The starting design is a nanobody (VHH) modelled against a YCII-related domain-containing protein from Ignavibacteriota.

Target: MHFIIIARDFKDEKALERRMAARTEHLKNADKLREEGKLVYAAALLNEEGKMAGSIMAVNFDSEAELNETWIKNEPYVLGKVWETVEINKAAPAPVTQDRK

Starting design: QVQLVESGGGLVQAGDSLTLSCAASGRGYIIFTTGWFRQHPGKEREFVASIEAVGGSTYYADSVKGRFTISRDDVKNMVYLQMNSLKPEDTAVYYCAAGIRVGALLRAEEYDYWGQGTQVTVSS

All structures and binding outcomes here are computed predictions rather than measurements. Residues are numbered sequentially along each chain, without an antibody scheme.

The binder's CDR1 runs along a target strand, where G28 and I30 form backbone hydrogen bonds with target I88 and V86. Binder F32 and CDR2's V54 meet helical parts of the target. In CDR3, R101 forms a salt bridge with target E84, whose backbone pairs with binder V102. Each trial alters the baseline, the best design so far.

Problem 1. What does Y29W do in CDR1?

Solution. The variant is expected to be a far weaker binder. Y29 lies against target T85, V86 and E87, whereas the tryptophan variant cannot be placed reliably. Its larger ring may not fit along the strand.

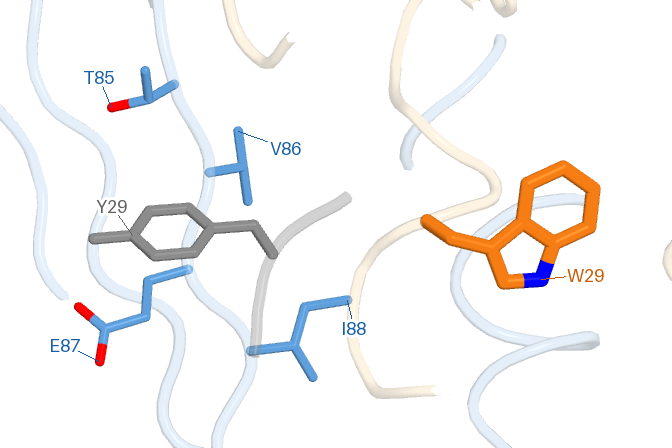
Y29W laid onto the earlier pose near target T85 to I88, with the old side chain gray, the new orange and target residues blue. Dashes in these pictures mark polar contacts in a single prediction; the text follows the consensus of the predictions, so the two can differ.

Problem 2. What if Y29G removes the side chain?

Solution. It is far inferior by the score. No dependable arrangement emerges, plausibly because glycine gives up the ring's packing and loosens the loop.

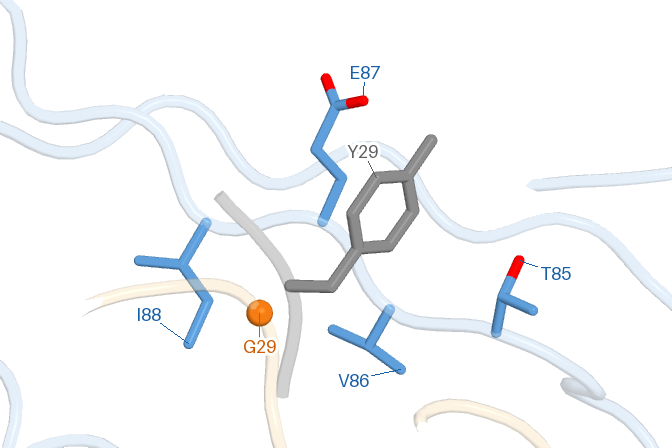
Y29G beside target T85 to I88.

Problem 3. How does Y29F compare?

Solution. Predicted binding is essentially unchanged, and Y29 stays. Phenylalanine still covers target T85, V86 and E87, suggesting that a ring of this size matters and the hydroxyl adds little.

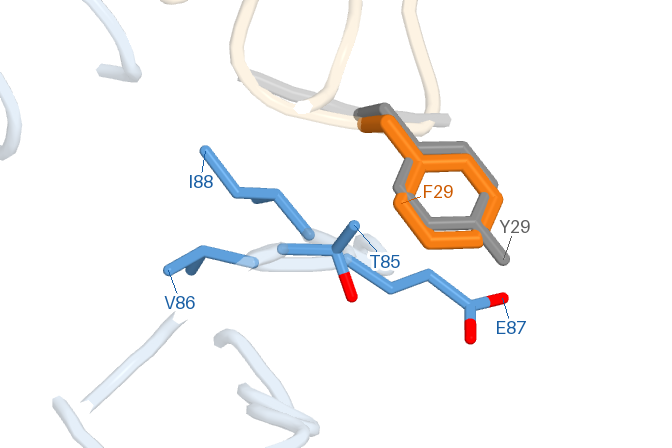
Y29F beside target T85 to I88.

Problem 4. What follows from I30E in CDR1?

Solution. A much weaker binder is expected. I30 nestles against target I72, V86 and I88, but with glutamate the placement becomes uncertain. Burying a charge among these nonpolar side chains is probably costly.

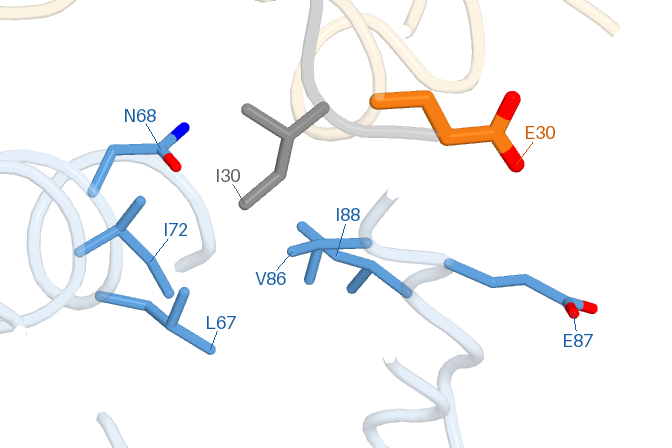
I30E laid onto the earlier pose near target I72, V86 and I88.

Problem 5. How do R27K and F32K fare together in CDR1?

Solution. The pair is far inferior by the score and yields no trustworthy complex. Binder R27 sat near the like-charged target K90, and F32 against target I72, V78 and V86. Lysine on that hydrophobic patch is the likelier culprit, though neither swap is tested alone.

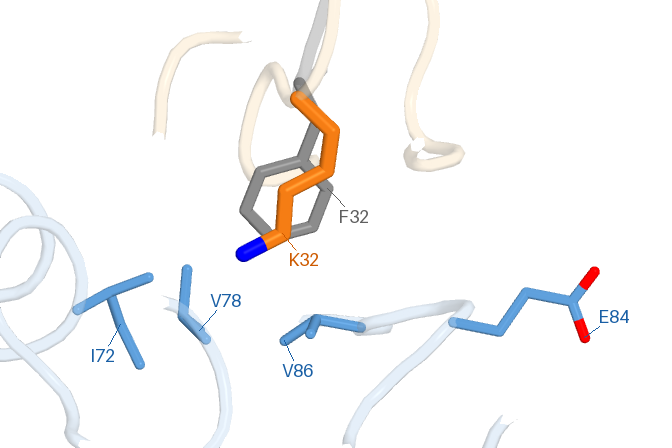
F32K beside target I72, V78 and V86.

Problem 6. What happens with I30V?

Solution. This is expected to be a stronger binder and becomes the baseline. Valine keeps the packing against target I72, V86 and I88 and the backbone bond to V86. The unchanged contacts do not explain the gain.

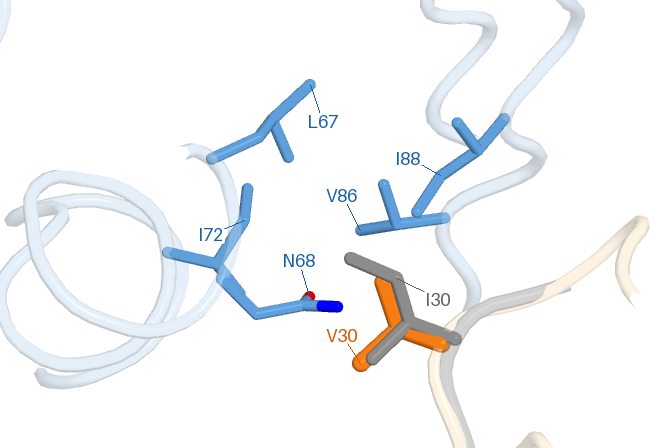
I30V beside target I72, V86 and I88.

Problem 7. What does adding a side chain with G28I do?

Solution. It is inferior by the score. The backbone bond to target I88 persists, and isoleucine adds contact with target E87. Binder Y29 gains a hydrogen bond to E87 but loses its packing against target V86, perhaps a poor exchange.

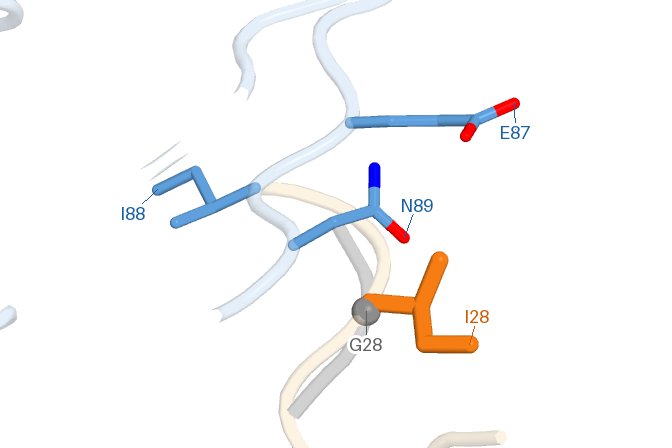
G28I beside target E87, I88 and N89.

Problem 8. What about I100A with R101G in CDR3?

Solution. Expect a far weaker binder. I100 rested on target T85 and R101 on target E84, and the trimmed loop gives no reliable docking. Lost packing or added flexibility could be responsible, but the swaps' effects cannot be separated.

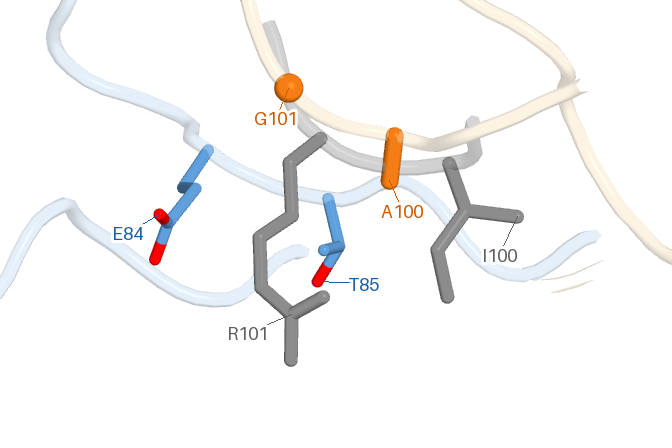
I100A and R101G laid onto the earlier pose near target E84 and T85.

Problem 9. How does R101Y fare alone?

Solution. By the score it is far inferior, and its position on the target is unresolved. A flexible, positive arginine presumably suits the acidic target E84 better than a rigid, neutral ring does.

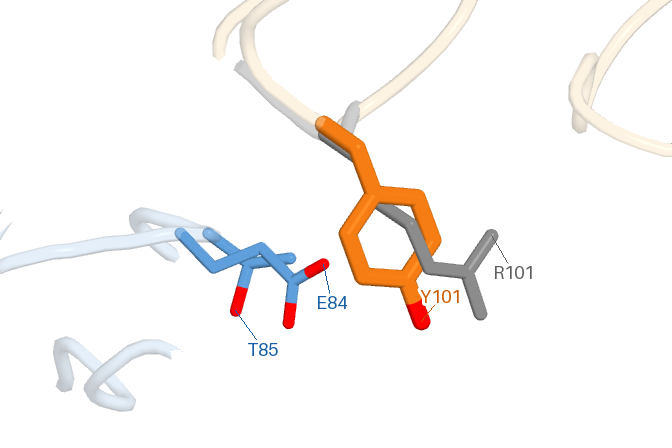
R101Y laid onto the earlier pose near target E84 and T85.

Problem 10. What is the effect of G28V?

Solution. The variant is expected to be a weaker binder. Valine keeps the bond to target I88 and touches E87, while binder Y29 again trades V86 packing for an E87 hydrogen bond. A new salt bridge from binder R27 to target E64 apparently does not compensate.

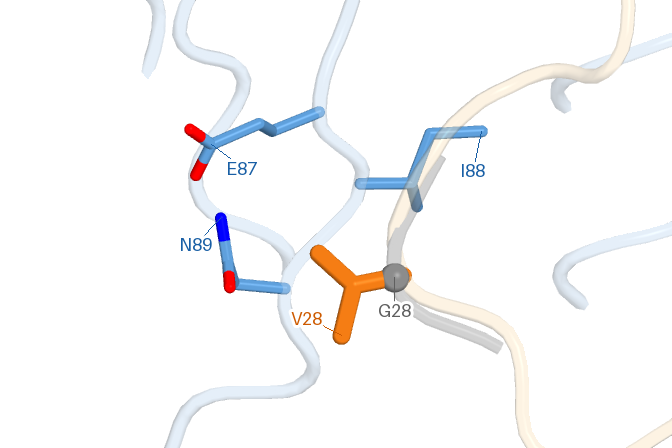
G28V beside target E87, I88 and N89.

Problem 11. And G28L, which branches farther from the backbone?

Solution. It too is inferior by the score, so G28 stays. The contacts change as they did with valine. All three replacements cost binder Y29 its packing on target V86, suggesting that bulk here shifts the loop regardless of branching.

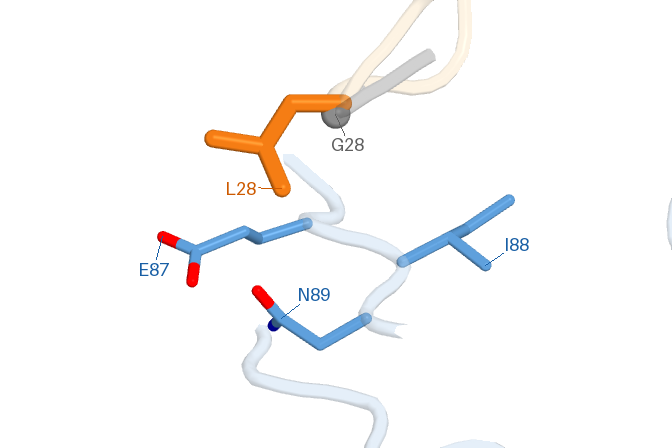
G28L beside target E87, I88 and N89.

Problem 12. What does A53W do in CDR2?

Solution. It is superior by the score and is carried forward. Alanine only grazed target K73, whereas tryptophan spreads across N68, I72 and K73. The broad ring probably helps by covering helix surface that a methyl group cannot reach.

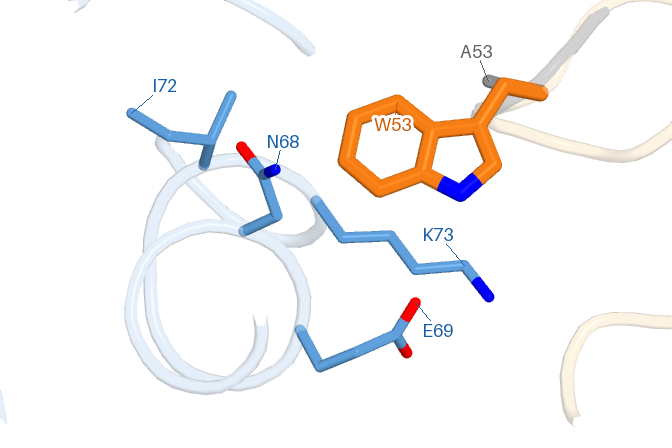
A53W beside target N68, I72 and K73.

Problem 13. How do V30S and F32L fare together?

Solution. A far weaker binder is predicted, with no well-defined placement. Binder V30 and F32 both lay against target I72 and V86. Shrinking both may leave that patch poorly covered, though either swap could dominate.

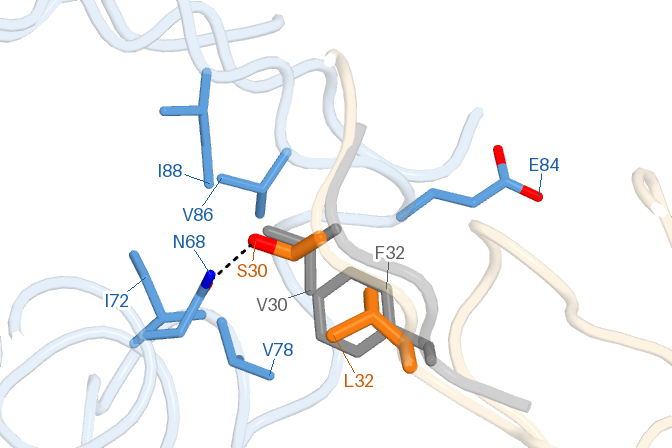
V30S and F32L beside target I72, V78, V86 and I88.

Problem 14. What if W53D puts an acid near target K73?

Solution. The result is inferior by the score. The ring's packing on target N68, I72 and K73 dwindles to a marginal touch of K73, with no salt bridge. Binder F32 gains contact with target T85, while binder R72 comes near the like-charged K73. Lost helix coverage is the likely cause.

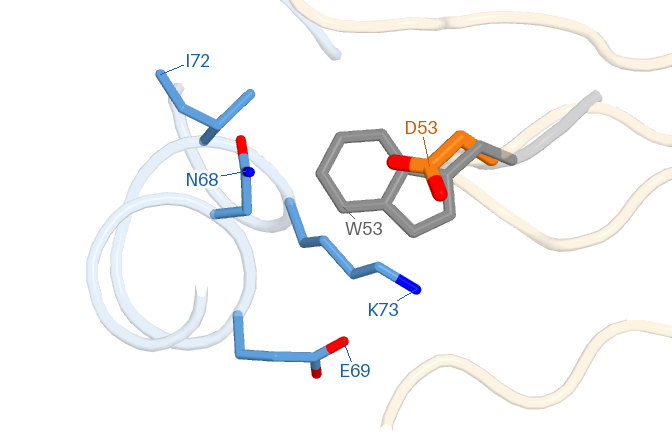
W53D beside target N68, I72 and K73.

Problem 15. What comes of I100F?

Solution. It is expected to be a weaker binder. Isoleucine sits against target T85, while phenylalanine merely brushes E84 and T85. The flat ring seems to fit less well than the compact, branched chain.

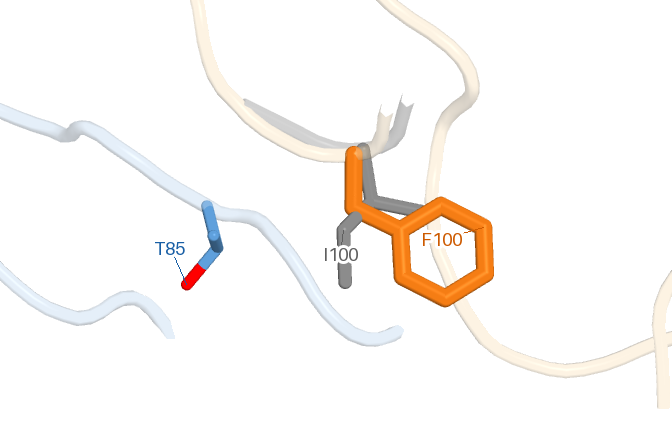
I100F beside target T85.

Problem 16. What do R27H and V30T do together?

Solution. They are superior by the score and enter the baseline. Binder H27, like the arginine, only skims target E64. T30 keeps the backbone bond to target V86 but exchanges valine's hydrophobic contacts for packing and a hydrogen bond with target N68. Binder G28's backbone gains a hydrogen bond to E64, and binder V54 loses its packing on target K73. The new polar bonds may explain the gain, but neither swap can be credited alone.

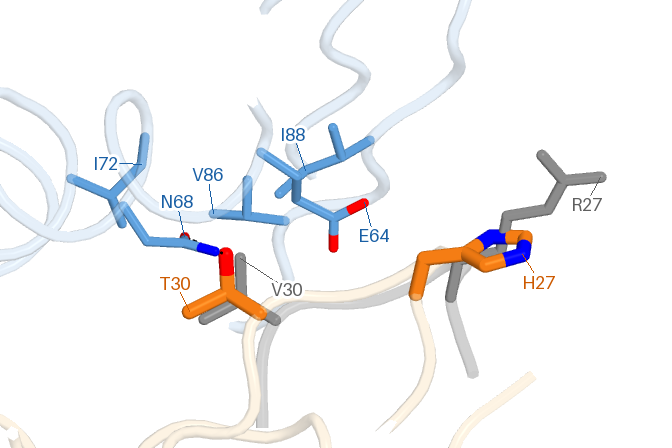
V30T and R27H beside target E64, N68 and V86.

The best design carries R27H, I30T (by way of valine) and A53W, and is expected to be a far stronger binder than the starting design. Its interface is predicted with confidence.

Final design: QVQLVESGGGLVQAGDSLTLSCAASGHGYTIFTTGWFRQHPGKEREFVASIEWVGGSTYYADSVKGRFTISRDDVKNMVYLQMNSLKPEDTAVYYCAAGIRVGALLRAEEYDYWGQGTQVTVSS

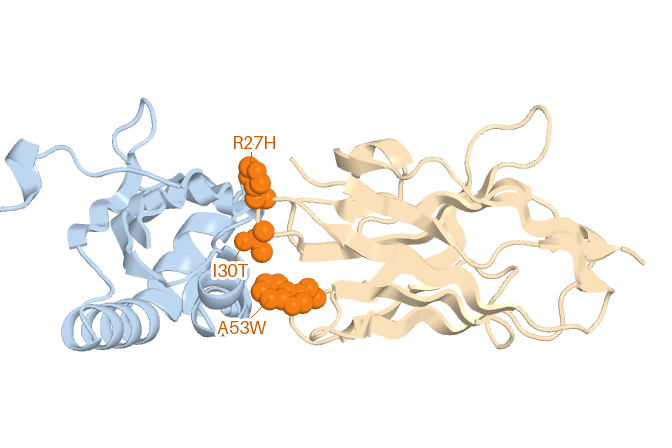
The final complex, with the target pale blue, the binder pale orange and side chains that differ from the start as orange spheres.

The predictions favor a binder that pairs its backbone with target I88, V86 and E84 through positions 28, 30 and 102. In CDR1 they prefer glycine at 28, tyrosine or phenylalanine at 29, and a small branched residue at 30, either valine or, alongside H27, threonine reaching target N68. F32 covers the hydrophobic patch of target I72, V78 and V86 and appears worth keeping, although it is changed only in paired swaps. Tryptophan at 53 suits the target helix, while I100 and R101 suit target T85 and E84.

The same predictions argue against bulk at 28, glycine or tryptophan at 29, acids at 30 or 53, and the aromatic rings tried at 100 and 101. They also disfavor shrinking 30 and 32 together, or 100 and 101 together.